Substitutions in a Nanobody Designed Against Flavin Reductase

The target was a flavin reductase from Betaproteobacteria: MRHDHDIVEHAWHHHHEIPQAPGDFRRALGCFATGVTVVTTVDGDGRRIGLTANSFSSVSIDPPLILWSLARRSPSLSAFEHCRFFAVNVLAGSQQAICTRFATPIDDRFSGVDTVDGQGGVPLISGALAQFECENEIVHAGGDHAIFIGRVNRFRWREQVPLVFCMGALRELDTNRQER

The starting nanobody, numbered sequentially along its chain, was: QVQLQESGGGLVQAGGSLRLSCAASGGDNRFRFMAWFRQAPGKAREFAAGISRSGSIIDYEDSVKGRFTISRDNAKNTMYLQMNSLKPEDTAVYYCAARYPVIEDKLRDIENFRYWGKGTQVTVSS

The two are predicted to dock like this:
């Protein structure tokens, strides 16, 4: 029985438990707060491709590199493996609807979404907090995921609150709060 | 529109040398990975050698390792294959292939190359 002030600690979980209960591994991963991105490209037929991802990370300043990862079973894998250009659209706190839309299997995810064309005709999501236009540099194996390294050609950002994913849920930062 | 154009094929005696070239032109031609595939008479097209744009990743099929040298000149947008100590078994049509990213665990996978040249014939007589 916990006291009101006690911290709940879970027992150690071993890797062989993951196939039976993968949710515990996801809960542990969720302790690391991330931003939320929509990664966009065009496929060989010119169709716009985009999906929500929270695996974005910086890699290098010189050369300017970023990474993100995608499940190998994703229907978008081939588009991202073959594209020259992709864009990382870091979502603002006001863009929860965009986050949900690009995480949902909708026939036309871009319908009703304001975009402008970036390099190679890659859609850039209007209103994003930050955008990185990338050349597709190298794809590494990452178990059941592919890890994409992008070389950044250009980038921009805005002064807005980020959309945050933490503890299995979308959050907004309160940047105006002061502790006294 | 991107084009890949091979040159340098021909007839050569066993033990001789040839240098193949593949020039990339038009469109989005700054491929991160380029490769040579070859197709011997009656056989499937198979990977021979590949190289990343920086030259930091180079892969050779075992039967050509030590005899073939792949290189590229990014200023000319051209890939080369120096073929030394040629054997009759090297007789094939050699194809230039390209894709935008390096795909580390699929370097040799023919289905992952969407851009192809028309090929150049190499014939090695004994």
């Amino acid at each position: 029985m916990r006291h009101d002030h006690d911290i709940v600690e879970h027992a150690w979980h071993h890797h062989h438990e993951i196939p039976q209960a993968p949710g515990d591994f996801r809960r542990a991963l969720g302790c690391f707060a991330t931003g939320v991105t929509v990664v966009t490209t065009v496929d060989g037929d010119g169709r716009r491709i985009g999906l929500t991802a929270n695996s974005f990370s910086s890699v290098s300043i010189d050369p300017p590199l970023i990474l993100w990862s995608l499940a190998r079973r994703s229907p978008s894998l081939s588009a991202f493996e073959h594209c020259r250009f992709f864009a990382v659209n870091v979502l603002a706190g006001s863009q929860q609807a965009i986050c949900t839309r690009f995480a949902t299997p909708i026939d036309d995810r871009f319908s009703g979404v304001d975009t402008v064309d970036g390099q190679g005709g890659v859609p850039l999501i209007s209103g994003a907090l930050a955008q990185f236009e990338c050349e597709n540099e190298i794809v590494h194996a990452g178990g059941d995921h592919a890890i994409f390294i992008g070389r950044v050609n250009r980038f921009r950002w805005r002064e807005q609150v980020p959309l945050v994913f933490c503890m299995g849920a979308l959050r907004e930062l309160d940047t105006n709060r002061q502790e006294r | 529109q991107v084009q890949l154009q091979e040159s340098g094929g021909g007839l050569v005696q066993a033990g001789g040398s040839l240098r193949l070239s593949c020039a990339a032109s038009g469109g989005d031609n700054r491929f991160r990975f380029m490769a040579w595939f070859r197709q011997a008479p009656g056989k499937a097209r198979e990977f021979a050698a590949g190289i990343s744009r920086s030259g930091s990743i180079i892969d050779y099929e075992d039967s050509v390792k030590g005899r073939f040298t792949i290189s590229r000149d990014n200023a000319k947008n051209t890939m080369y294959l120096q073929m030394n100590s040629l054997k009759p078994e090297d007789t094939a049509v050699y194809y230039c292939a390209a894709r935008y990213p390096v795909i580390e665990d699929k370097l040799r996978d023919i289905e992952n190359f969407r851009y192809w040249g028309k090929g150049t014939q190499v014939t090695v007589s004994s």

All structures and binding effects described here were computed, and none was measured experimentally.

The first trial combined p.Glu104Tyr and p.Lys106Trp in the binder's CDR3. Glu104 had hydrogen-bonded to target His140 and the Val139 backbone, while Lys106 formed a salt bridge with target Glu81 near the like-charged Arg72. The predicted effect on binding was strongly detrimental. No reliable complex emerged, possibly because bulky rings crowded the loop.

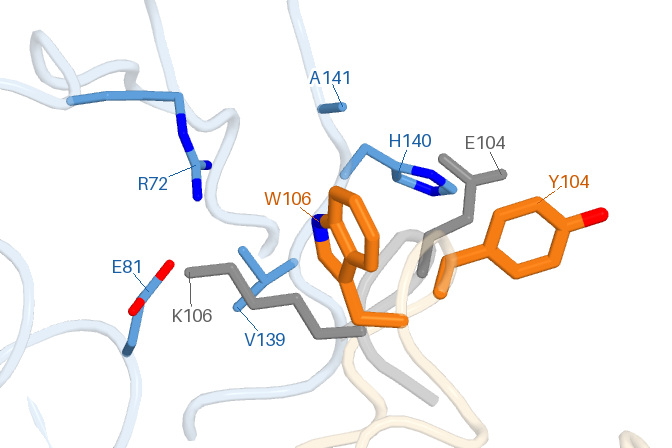
Substitutions p.Glu104Tyr and p.Lys106Trp near target Arg72, Glu81 and His140, with old side chains gray, new ones orange and target residues blue. Only one of the repeated predictions is pictured each time, with dashes for its possible hydrogen bonds; the text counts only contacts that most of the models share.

Trial 2 paired p.Arg30Gln in CDR1 with p.Tyr100Gly in CDR3. Arg30 had lain near the like-charged target Arg84, and Tyr100 rested against target Cys83 and Arg84. With these substitutions, predicted binding came out far weaker than for the parent sequence, the best design so far. The binder's placement became uncertain, perhaps because glycine offered no packing surface.

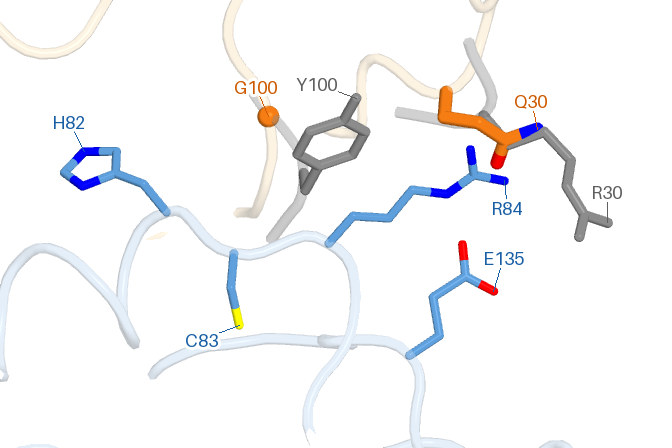
Substitutions p.Arg30Gln and p.Tyr100Gly near target Cys83, Arg84 and Glu135.

Trial 3 introduced p.Val102Tyr and p.Asp105Gly in CDR3. Val102 had touched target Ile138 and paired through its backbone with Glu137 and Val139; Asp105 formed a salt bridge with target Arg72 and touched Ala141. The computed outcome was a large loss of binding. No dependable pose was found, and either disturbed strand pairing or the missing charge could have been responsible.

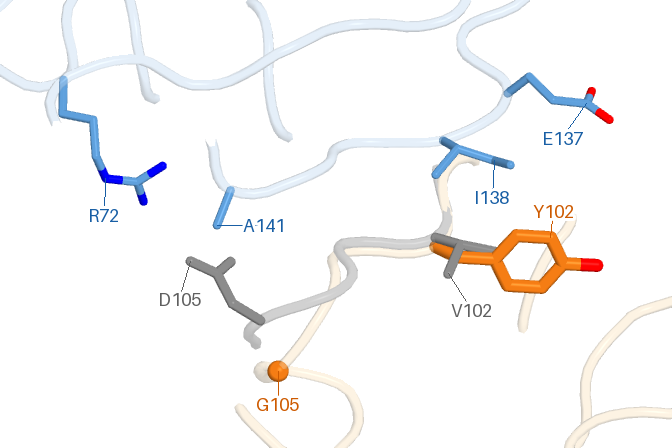
Substitutions p.Val102Tyr and p.Asp105Gly near target Arg72, Glu137, Ile138 and Ala141.

Trial 4 combined p.Phe33Tyr, at a CDR1 position without stable target contact, with p.Glu104Leu, at the residue bonded to target His140. Once both were in the sequence, predicted affinity was higher, and the variant became the parent sequence. Leu104 kept the backbone bond to target Val139 and packed against Ile138 and His140, suggesting that this surface suited an aliphatic side chain. Binder Asn112 also gained a hydrogen bond to target Glu81, and binder Arg30 no longer lay near target Arg84. Tyr33 remained out of contact, though an indirect contribution was possible.

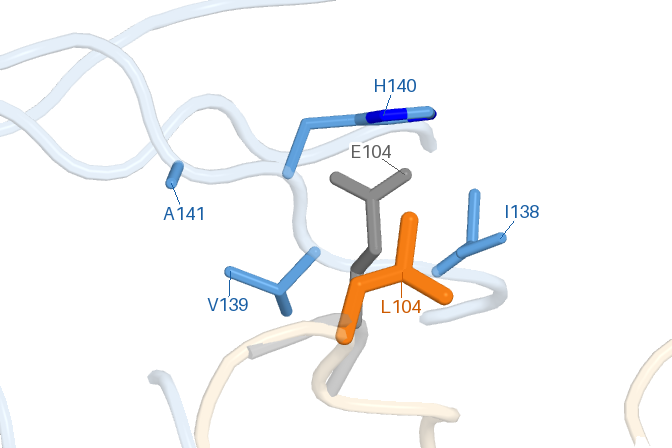
Substitution p.Glu104Leu near target Ile138, Val139 and His140.

Trial 5 made p.Ile103His and p.Leu104Asn in CDR3, where Ile103 had packed against target Glu81 and Val139, and Leu104 against Ile138 and His140. In the model, the pair greatly weakened the interaction. His103 hydrogen-bonded to target Glu81 and Asn104 to His140, but the Ile138 contact disappeared, as did bonds from binder Asn112 and Arg114 to the target helix at Glu81 and His82. The new polar contacts apparently could not compensate.

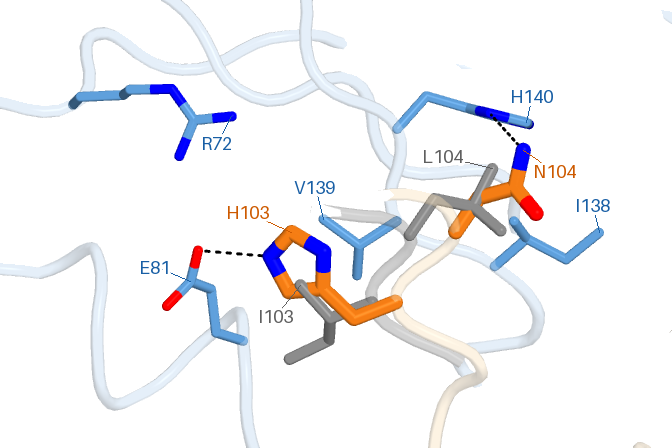
Substitutions p.Ile103His and p.Leu104Asn near target Glu81, Ile138, Val139 and His140.

Trial 6 applied p.Val102Lys and p.Asp105Lys to the residues beside target Ile138 and Arg72, respectively. The modelled effect on binding was severely detrimental. No credible complex formed. Lys105 would probably have repelled target Arg72, and lysine at 102 lacked the β-branching that favors an extended backbone.

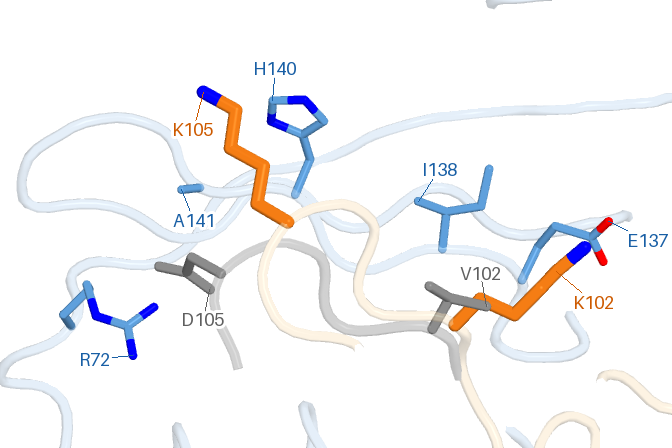
Substitutions p.Val102Lys and p.Asp105Lys near target Arg72, Glu137 and Ile138.

Trial 7 paired p.Ile57Met, at a CDR2 position without lasting target contact, with p.Tyr100Pro, at the ring lying on target Cys83 and Arg84. Predicted binding came out much weaker than for the parent sequence. The pose was unreliable, plausibly because proline, like glycine, could not cover that surface.

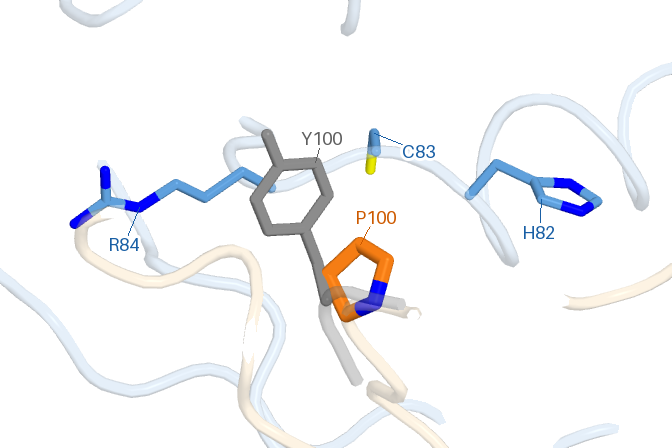
Substitution p.Tyr100Pro, laid onto the parent sequence's pose, near target His82, Cys83 and Arg84.

Trial 8 combined p.Arg32Asn in CDR1 with p.Arg99Ala in CDR3. Arg32 had formed salt bridges with target Glu135 and Glu137 but lay near the like-charged Arg151; Arg99 had no steady contact. The predicted outcome was a gain in binding, and both substitutions were carried forward. Asn32 hydrogen-bonded to the target Asn136 backbone and touched Glu137, while Ala99 made no stable contact. Binder Glu111 gained a backbone bond to target His82 as Asn112 lost its bonds to that helix. Relief of repulsion may have offset the lost salt bridges, although neither substitution was tested alone.

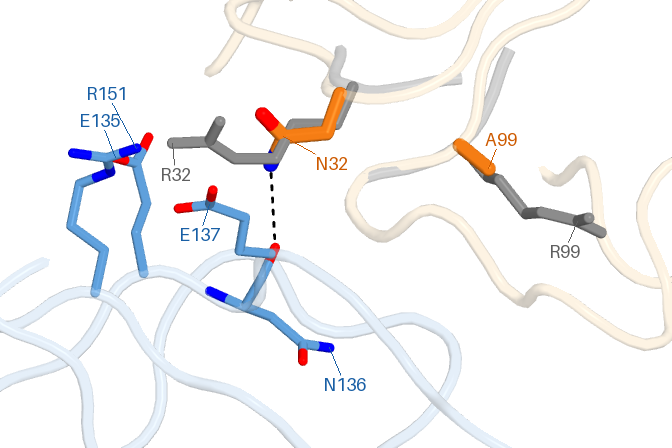
Substitutions p.Arg32Asn and p.Arg99Ala near target Glu135, Asn136, Glu137 and Arg151.

Trial 9 introduced p.Leu104Ile, at the residue against target Ile138 and His140, and p.Asp105Asn, at the partner of target Arg72. With both in place, expected affinity was lower. Ile104 reproduced the contacts of leucine, whereas Asn105 still touched target Ala141 but lost the salt bridge, making the missing charge the likelier cause.

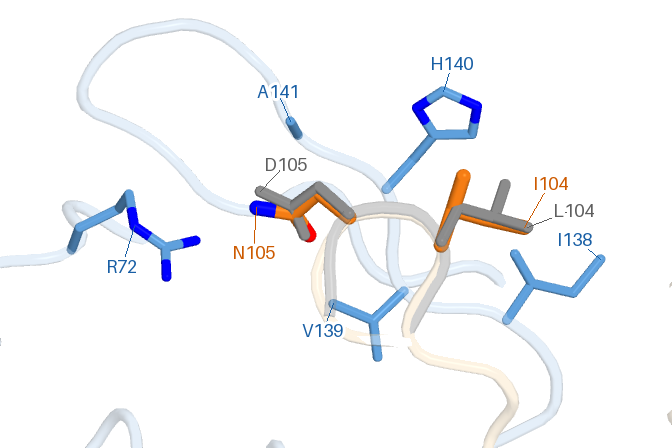
Substitutions p.Leu104Ile and p.Asp105Asn near target Arg72, Ile138, His140 and Ala141.

Trial 10 combined p.Asp28Ile in CDR1 with p.Tyr100Gly. Both original residues had packed against target Arg84, Asp28 also forming a salt bridge with it. The pair was predicted to weaken the interaction sharply. The binder found no convincing position, consistent with the simultaneous removal of charge pairing and aromatic packing at target Arg84.

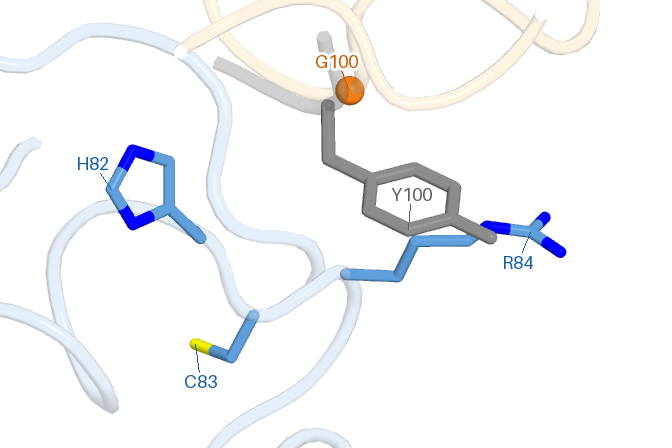
Substitution p.Tyr100Gly near target His82, Cys83 and Arg84.

Trial 11 made p.Val102Asp, at the residue paired with the target strand, and p.Asn112Thr, at a CDR3 residue that now only grazed target Glu81 and His82. The computed effect on binding was highly detrimental. No trustworthy pose resulted; aspartate, a poor strand former, may also have been repelled by target Glu137.

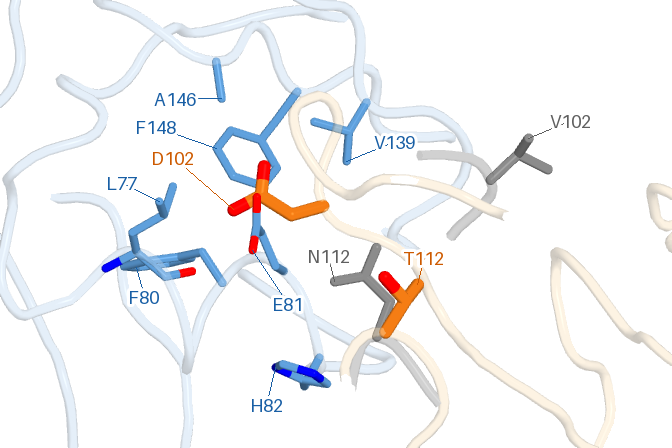
Substitutions p.Val102Asp and p.Asn112Thr, laid onto the parent sequence's pose, with target Glu81, His82 and Val139.

Trial 12 paired p.Tyr100Ala, beside target Cys83 and Arg84, with p.Leu104Phe, beside target Ile138 and His140. Modelled binding came out far weaker than for the parent sequence. The complex was poorly defined. Alanine was probably too small, and phenylalanine, like tyrosine earlier at 104, possibly too bulky.

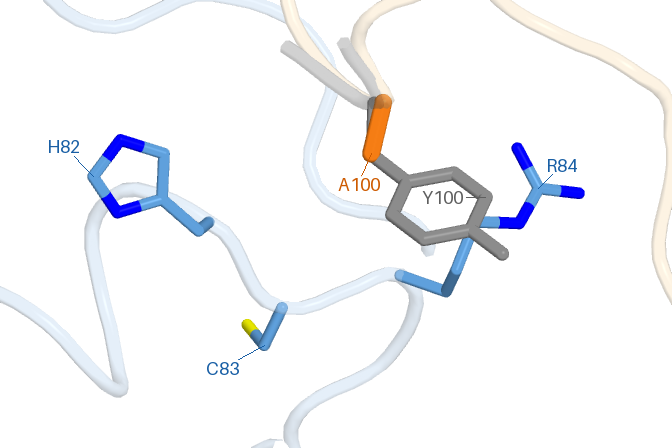
Substitution p.Tyr100Ala near target His82, Cys83 and Arg84.

Trial 13 combined p.Asp105Gly, at the salt bridge to target Arg72, with p.Asn112Leu, at the faint contact with target Glu81 and His82. The predicted outcome was a large loss of binding. Gly105 had no stable target contact, while Leu112 only brushed the helix, again implicating the loss of Asp105.

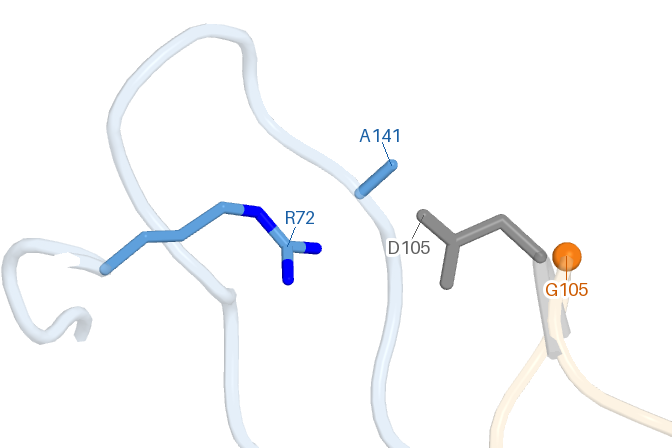
Substitution p.Asp105Gly near target Arg72 and Ala141.

Trial 14 introduced p.Ile110Glu and p.Asn112Lys in CDR3. Ile110 had made no steady target contact, and Asn112 had scarcely reached target Glu81 and His82. Once both were present, predicted affinity was higher, and this variant became the parent sequence. Glu110 stayed out of contact, while Lys112 packed against target Glu81 and formed a salt bridge with it. Binder Lys106 relinquished its own bridge to Glu81 and no longer lay near target Arg72, so the exchange may have preserved attraction while easing repulsion. Binder Arg114 also switched its hydrogen bond from target Ser78 to the His82 backbone.

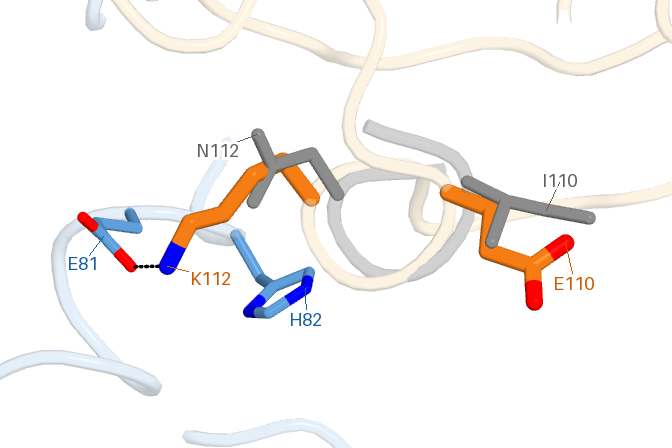
Substitutions p.Ile110Glu and p.Asn112Lys near target Glu81 and His82.

Trial 15 paired p.Tyr100Arg, against target Cys83 and Arg84, with p.Lys112Leu, at the bridge to target Glu81. These substitutions greatly weakened the modelled interaction. Arg100 packed along target His82, Cys83 and Arg84 but brought positive charge beside Arg84, and Leu112 barely reached the helix. Binder Lys106 again approached target Arg72, and Arg114 lost its bond to target His82. Less favorable electrostatics probably outweighed new contacts from binder Arg30 to target Arg84 and Glu135.

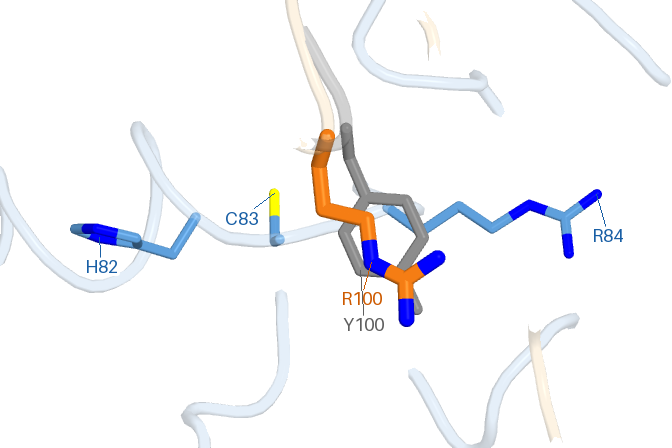
Substitution p.Tyr100Arg near target His82, Cys83 and Arg84.

The best design came from trial 14 and carried p.Arg32Asn, p.Phe33Tyr, p.Arg99Ala, p.Glu104Leu, p.Ile110Glu and p.Asn112Lys. Its interface was modelled with confidence, and its predicted binding was far stronger than that of the starting nanobody.

Its sequence was: QVQLQESGGGLVQAGGSLRLSCAASGGDNRFNYMAWFRQAPGKAREFAAGISRSGSIIDYEDSVKGRFTISRDNAKNTMYLQMNSLKPEDTAVYYCAAAYPVILDKLRDEEKFRYWGKGTQVTVSS

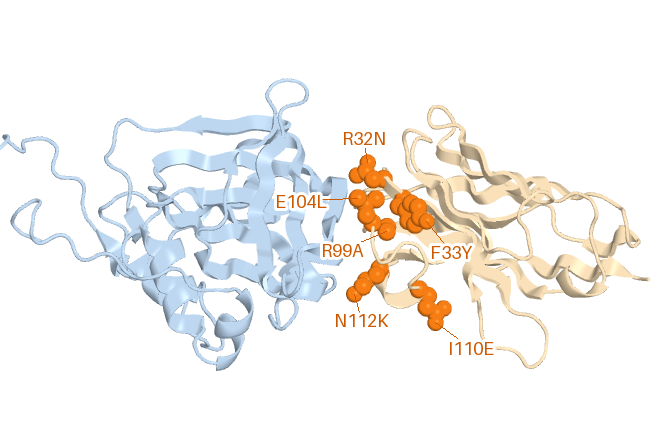
The final complex, with the target pale blue, the binder pale orange and side chains differing from the start as orange spheres.

Overall, the predictions favored a CDR3 whose backbone paired with the target strand at Glu137 and Val139, with compact nonpolar residues at binder positions 101 to 103 and leucine at 104 against target Ile138 and His140. Around this core, they favored binder Tyr100 and Asp28 against target Arg84, Asp105 opposite target Arg72, Lys112 opposite target Glu81, Arg114 against target His82, and neutral Asn32 at the target Asn136 backbone. They disfavored small or cationic residues at binder position 100, bulky or charged ones at 102, aromatic ones at 104, and loss of the negative charge at 105. Because substitutions were always made in pairs, these preferences remained inferences.